Side-Chain Swaps in a Minibinder Against a Bacillota Nuclease

The target is a putative pre-16S rRNA nuclease from Bacillota.

Target sequence: MFKPVLGLDLGLNTLGIAVSRSGHLVTGLANLHFPRGQFASAYTAVVKLAEKEMVGTIVLGRPCYPSGDPTEMTFVAEEFAKVLRTQLDRAGLNRVEIQLQDEQGSTLEAAANLHELGLNAKKQKPMIDRAAAEVILTRWLGDHGYDIWR

Starting minibinder: QEDGRLTVAIEARILRLLRKMKRQAKNMSAEELADAIEDFAFQAKINRPFLTESFKIELKSALKKLRRYAREKLERERNQ

This is the structural model for those sequences.
């Protein structure tokens, strides 16, 4: 029995969210917005969504330079995962796994996907985080042997 | 207009996924197929603001047929 997987694209002011309920499709949900670096609402929303969707795994993008070297956001994402682990455990969701997915170029790939849909760069900004979460989750599913449909 | 191009692109993507699901359906368990059908329905629901009315009607019909097929497939698997 497949357990749903969430994909997360964390920024300092936003959280992009995508889900797969089958391992074959990825659907972007919504972007959460919050004051810079204030992730309390993001943790709460992810925990609620993980419970609602009966999620087995949360995949968090791990941004890095093309070289693989860490950025400031790498450390932010790693700390977010640690706190999220605590929040999930306190909510009785200790069976939910958290995995980090290297996301080299996921924002650029998301922007390219939106450009193919005919959106210019200035109008793409509001959609990029959701699309980046879709890229992250699609990559993870492919890397883990799921038959992801494109 | 950008909204019209976005509608065309999104409908094309949804149709591509629908066709892929139909091609894979015979090779999937009834449980796996049911999960895929409902995941597809969820994606269609999320994208409804971008879809034409005629496309929505087409999707509703296609989903009804797929759900029936999945139920019949489940019955066959249980009767084996």
């Amino acid at each position: 029995m497949f357990k749903p997987v969430l994909g997360l694209d964390l920024g300092l002011n936003t959280l992009g969210i995508a889900v797969s309920r089958s391992g074959h499709l990825v659907t972007g949900l919504a972007n959460l917005h919050f004051p810079r670096g204030q992730f309390a609402s993001a943790y709460t929303a992810v925990v609620k969504l993980a419970e609602k969707e009966m999620v087995g795994t949360i995949v968090l993008g791990r941004p890095c330079y093309p070289s693989g070297d860490p950025t400031e956001m790498t450390f932010v994402a790693e700390e977010f995962a640690k706190v999220l682990r605590t929040q999930l455990d306190r909510a009785g969701l200790n069976r939910v796994e958290i995995q980090l997915q290297d996301e080299q170029g996921s924002t650029l790939e998301a922007a390219a996907n939106l450009h193919e849909l005919g959106l210019n760069a200035k109008k793409q900004k509001p959609m990029i985080d959701r699309a980046a979460a879709e890229v992250i989750l699609t990559r993870w599913l492919g890397d883990h042997g799921y038959d992801i449909w494109r | 207009q950008e909204d019209g191009r976005l509608t065309v692109a999104i409908e094309a993507r949804i149709l591509r996924l629908l066709r892929k699901m139909k091609r894979q359906a015979k090779n999937m368990s009834a449980e796996e197929l049911a999960d895929a059908i409902e995941d597809f329905a969820f994606q269609a629901k999320i994208n409804r603001p971008f879809l034409t009315e005629s496309f929505k009607i087409e999707l509703k019909s296609a989903l009804k047929k797929l759900r029936r097929y999945a139920r019949e497939k489940l019955e066959r698997e249980r009767n084996q």

All structures and binding effects described here come from computation rather than experiment.

The first mutant carries F40V in the binder's second helix, where F40 rests against the target's L25. Predicted affinity falls sharply from the baseline, which is the starting design. No reliable bound structure emerges. Valine may be too short to fill the ring's place, either against L25 or within the binder.

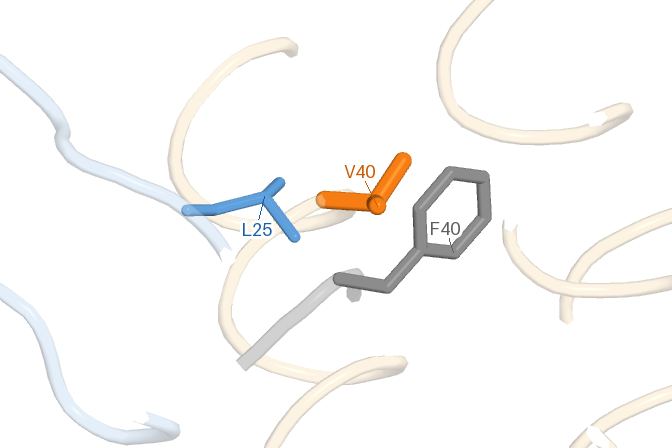
F40V beside the target's L25, with the old side chain gray, the new one orange and target residues blue. Here and below, any dashes link polar atoms that lie close in one sampled model; the text follows the consensus of the predictions, so the two can differ.

The next mutant combines R13M, R16M, K20R and E31D. R13 forms a salt bridge with target E134 and K20 lies against target W149, while R16 and E31 only graze the target's R150 and M1, respectively. Computed binding goes down steeply, leaving no trustworthy complex. Methionine cannot keep the salt bridge, but any of the four swaps could be responsible.

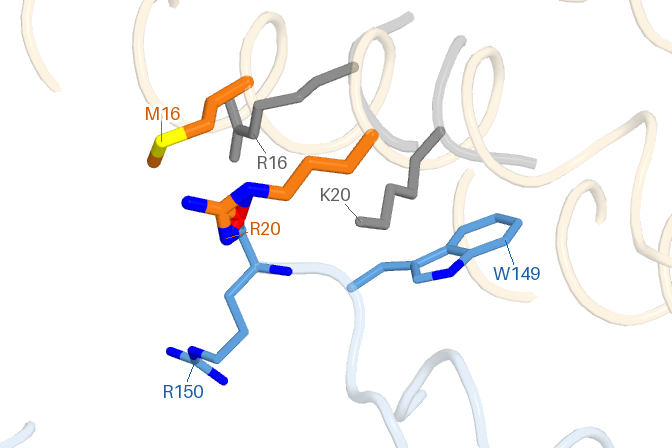
K20R and R16M near the target's W149 and R150.

M28W alters a binder loop residue that leans on the target's W149. The swap is predicted to be severely damaging, and the binder's placement becomes uncertain. A rigid double ring probably fits poorly where a flexible methionine lay.

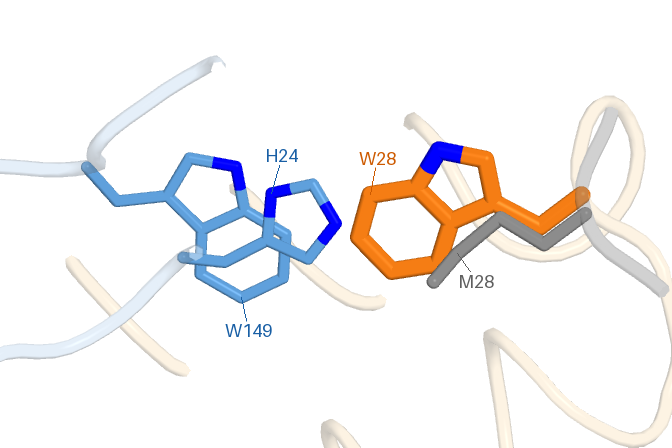
M28W with the target's H24 and W149.

In the binder's first helix, M21Y replaces another methionine touching target W149. Predicted affinity drops a long way. With no dependable structure to inspect, crowding by the stiffer, wider tyrosine is only a plausible explanation.

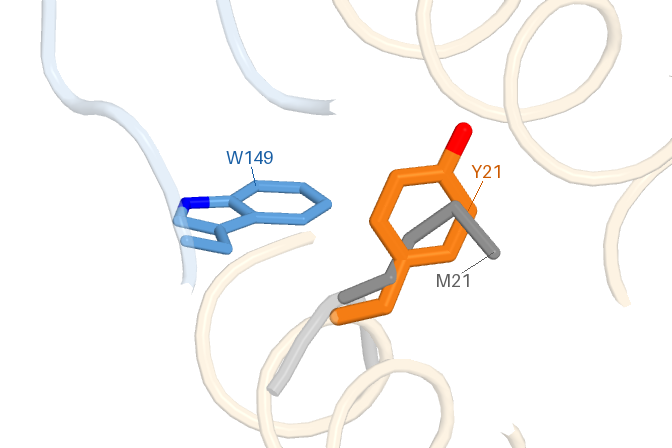
M21Y, overlaid on the baseline pose, beside the target's W149.

D35H changes a second-helix aspartate that just brushes the target's R21 and S22. Computed binding goes down. The histidine sits against both and hydrogen-bonds to the R21 backbone, while binder D39 gains a salt bridge to R21 and binder E31 meets target M1. However, binder R13 loses its bridge to target E134, and D39 no longer packs against S22. These contacts leave the decline unexplained, though they show that a new hydrogen bond need not improve a design.

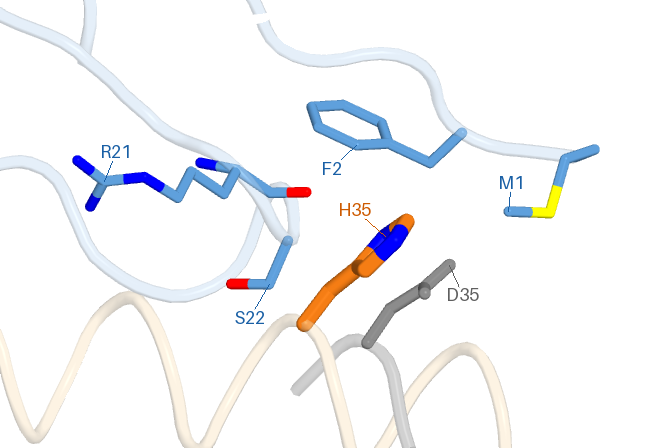
D35H among the target's M1, F2, R21 and S22.

I46V trims one carbon from a second-helix residue resting on T27, in a target strand. This is predicted to be advantageous, and the mutant becomes the baseline. Valine keeps the same contact, so the reason is not evident; a smaller side chain may let the helix settle more comfortably against the strand.

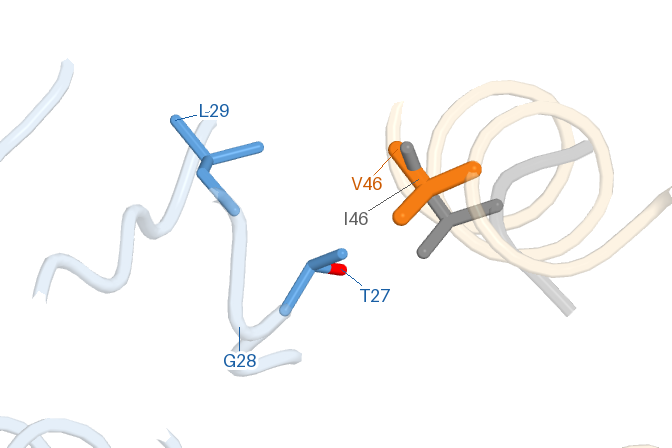
I46V near the target's T27, G28 and L29.

R5I, K20Y, E32K and A36I come together. R5 skims the target's G118 and L119, K20 and A36 touch target W149, and E32 hydrogen-bonds to target H24. Predicted affinity falls. I5 has no lasting contact, but Y20 and I36 stay on W149, K32 keeps the hydrogen bond, and both K32 and I36 now press on H24. The extra bulk may crowd this patch, although no swap can be singled out.

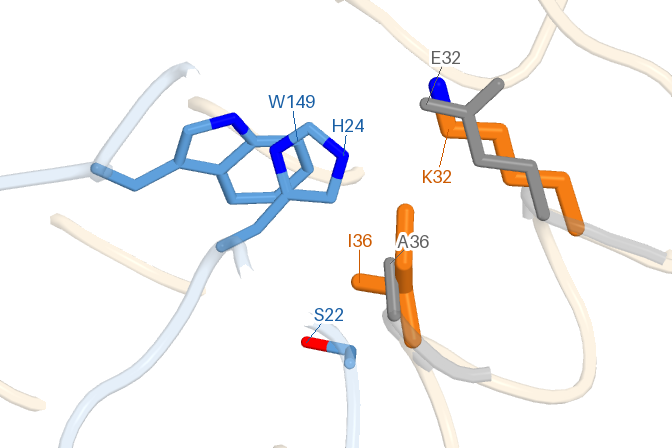
A36I and E32K with the target's S22, H24 and W149.

Another mutant joins A9E, E32M, A36G and F42H. On the target, A9 touches L117 and L119, E32 bonds to H24, A36 meets W149, and F42 spreads over V19, R21, T27 and L29. The set is predicted to be highly damaging and yields no credible complex. A charge beside leucines, a lost hydrogen bond and a helix-loosening glycine are all possible causes.

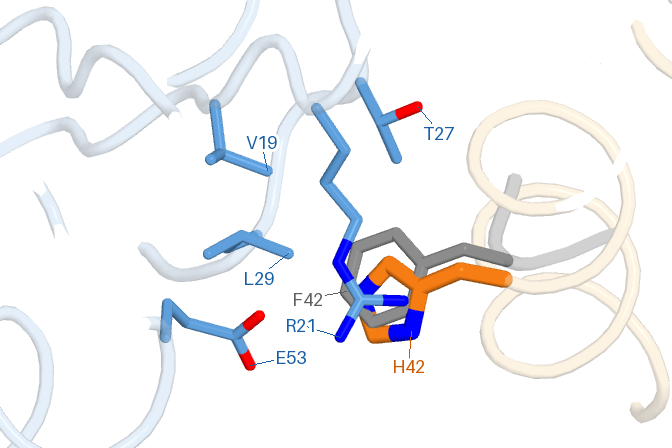
F42H, overlaid on the baseline pose, with the target's V19, R21, T27, L29 and E53.

Next are E2R, R5Q, D39I and V46F. E2 lies against target K123, R5 is barely in reach of target G118 and L119, and V46 sits on target T27. D39 nestles against the target's R21, S22 and L25, hydrogen-bonding to the backbone of the first two and to the S22 side chain. Computed binding goes far down, and no convincing pose remains. Isoleucine's side chain cannot make those bonds, though a bulky F46 or a positive R2 near K123 could also contribute.

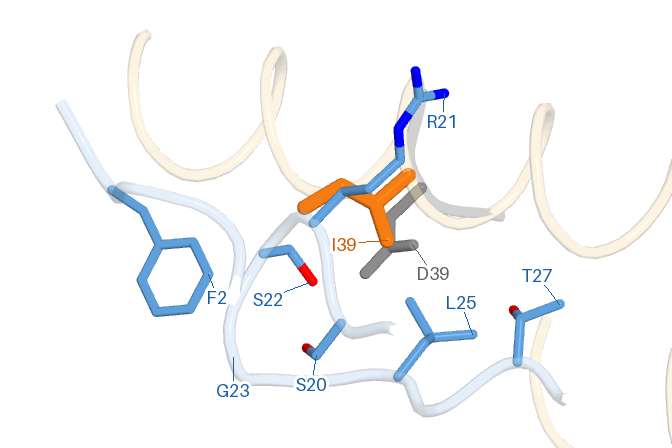
D39I, overlaid on the baseline pose, near the target's S20, R21, S22, G23 and L25.

M28F returns to the binder loop methionine on target W149. Predicted affinity falls. The phenylalanine touches W149 and also target H24, while binder E32 loses its hydrogen bond to H24. Taken with M28W, this suggests that aromatic rings here intrude on their neighbors.

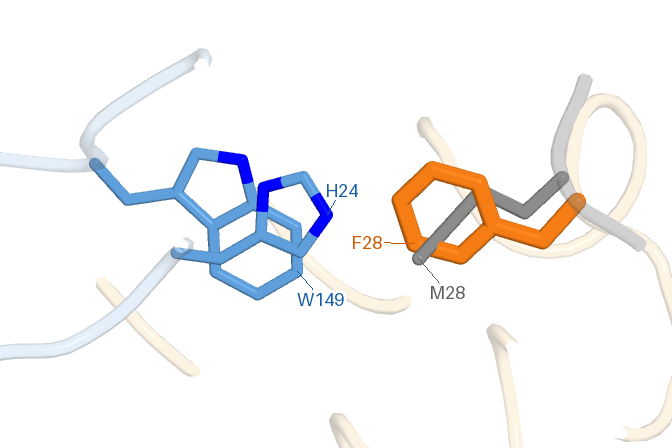
M28F between the target's H24 and W149.

The following mutant carries L6T, I10F, D35A and Q43I. In this baseline, L6 touches target L119, I10 has no consistent partner, and D35 grazes the target's M1, F2, R21 and S22. Q43 lies on target T27, hydrogen-bonding to it and to the backbone of target V26. Computed binding goes up, and all four swaps pass into the baseline.

T6 now hydrogen-bonds to the backbone of target G118. F10 covers the target's L117 and L119, A35 fits against R21 and S22, and I43 against L25 and T27. Among other shifts, binder D39 gains a salt bridge to R21, while binder R13 trades its bridge to target E134 for contact with L117. Better burial of the target's leucines may outweigh the lost polar bonds, but the credit belongs to the group.

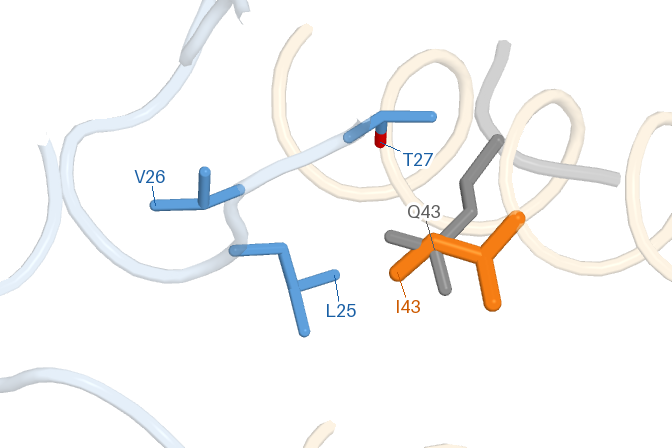
Q43I against the target's L25, V26 and T27.

E2S, K20D, E38D and F40Y are then combined. K20 rests on target W149, whereas E2, E38 and F40 make only glancing contact with the target's K123, R21 and L25, respectively. Predicted affinity plunges. S2 drifts out of contact and the other three keep their partners, which hardly accounts for so large a loss. Possibly a short acid suits the tryptophan less well than lysine's long chain does, or the hydroxyl of Y40 disturbs the binder's own packing.

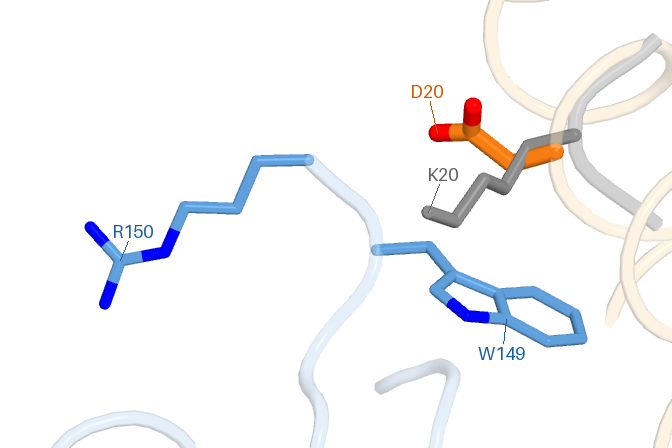
K20D near the target's W149 and R150.

A70L lies in the binder's third helix, where the alanine makes no sustained contact with the target. It is predicted to be tolerated, with essentially no change, and is not kept. Leucine also stays clear of the target, which probably explains the indifference, although binder R13 slips off target L117.

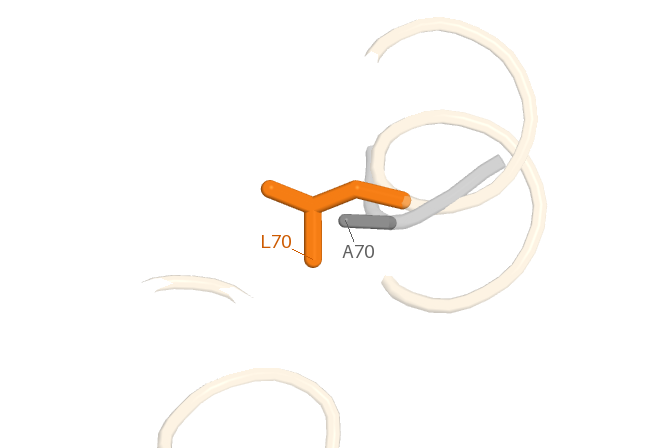
A70L, with no target residue close enough to be drawn.

I43P replaces the second-helix isoleucine lying on the target's L25 and T27. The model predicts this swap to be damaging. Proline reaches only T27, and binder F50 loses touch with target M127. Proline lacks the backbone hydrogen that a helix needs, so distortion probably adds to the lost packing.

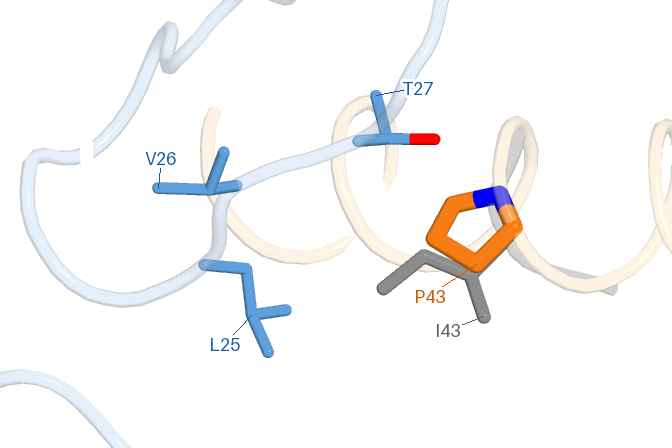
I43P beside the target's L25, V26 and T27.

E38Q removes the charge from a binder residue at the fringe of target R21. Computed binding holds about level, and the baseline is unchanged. Glutamine lies closer against R21, while binder D39 loses a backbone hydrogen bond to target T27 and binder F50 leaves target L119. The charge at position 38 appears dispensable.

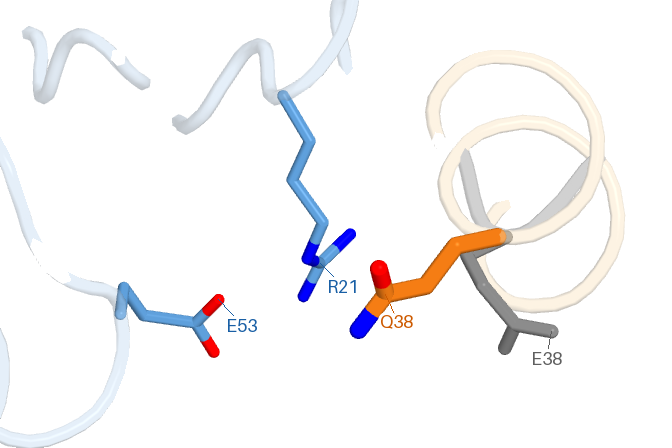
E38Q with the target's R21 and E53.

F42S removes a second-helix ring that now lies on the target's T27 and L29. Predicted affinity rises, making this mutant the baseline. Serine still touches T27 and adds a hydrogen bond to target R21, and binder E38 gains a backbone hydrogen bond with the same arginine. A small polar side chain probably leaves R21 room to engage the helix.

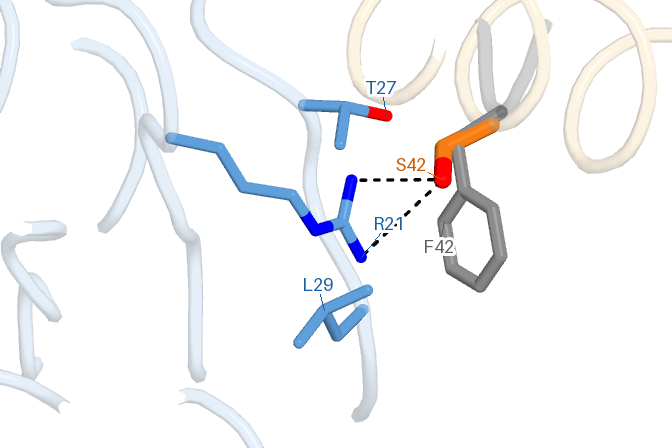
F42S with the target's R21, T27 and L29.

D39Y replaces the aspartate that fits against the target's S20, R21 and L25, hydrogen-bonds to R21 and S22, and forms a salt bridge with R21. Computed binding goes down drastically, and the complex can no longer be modelled with confidence. Tyrosine is uncharged and likely too large for this polar niche, a reading consistent with the earlier mutant containing D39I.

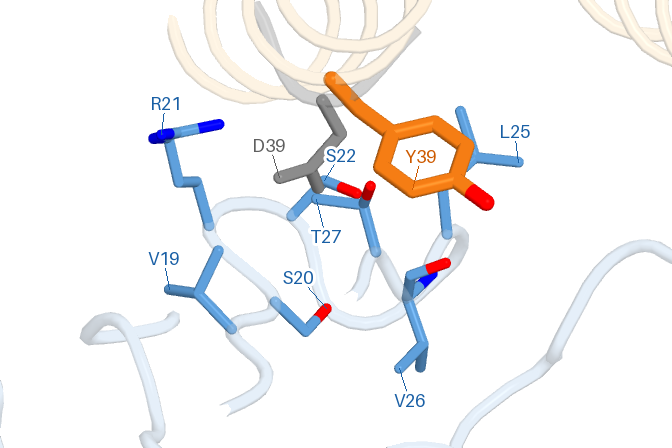
D39Y, overlaid on the baseline pose, near the target's S20, R21, S22, L25 and T27.

The best design overall is the F42S baseline, which carries L6T, I10F, D35A, F42S, Q43I and I46V. Its predicted binding is far better than that of the start, and its interface is modelled with confidence.

Final sequence: QEDGRTTVAFEARILRLLRKMKRQAKNMSAEELAAAIEDFASIAKVNRPFLTESFKIELKSALKKLRRYAREKLERERNQ

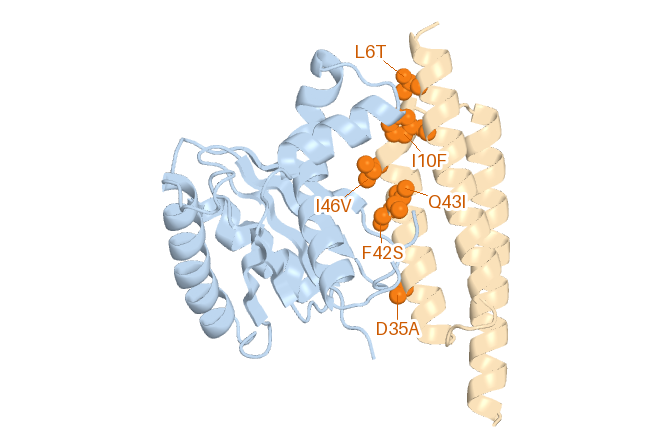
The whole final complex, with the target pale blue, the binder pale orange and side chains that differ from the start as orange spheres.

For the target's R21–S22 loop, the predictions favor a short acid at binder position 39, supported by a small hydrogen-bonding residue at 42. Along the target's L25 and T27, they favor nonpolar side chains of modest size, isoleucine at 43 and valine at 46, with phenylalanine retained at 40.

Around target W149, the preferred binder keeps flexible methionines at 21 and 28, along with L17, K20, Q24 and a small A36, while its E32 bonds to target H24. At the target's L117–L119 patch, binder F10 provides nonpolar cover and T6 a hydrogen bond, though these, like A35 and I43, were introduced only as a group. Nearby, binder D3 pairs with target K123, and binder F50 rests on the target's L119 and M127.

The predictions argue against aromatic rings at binder positions 21, 28 and 39, histidine at 35, valine at 40 and proline at 43. Across this surface, they tend to favor a close fit over added bulk.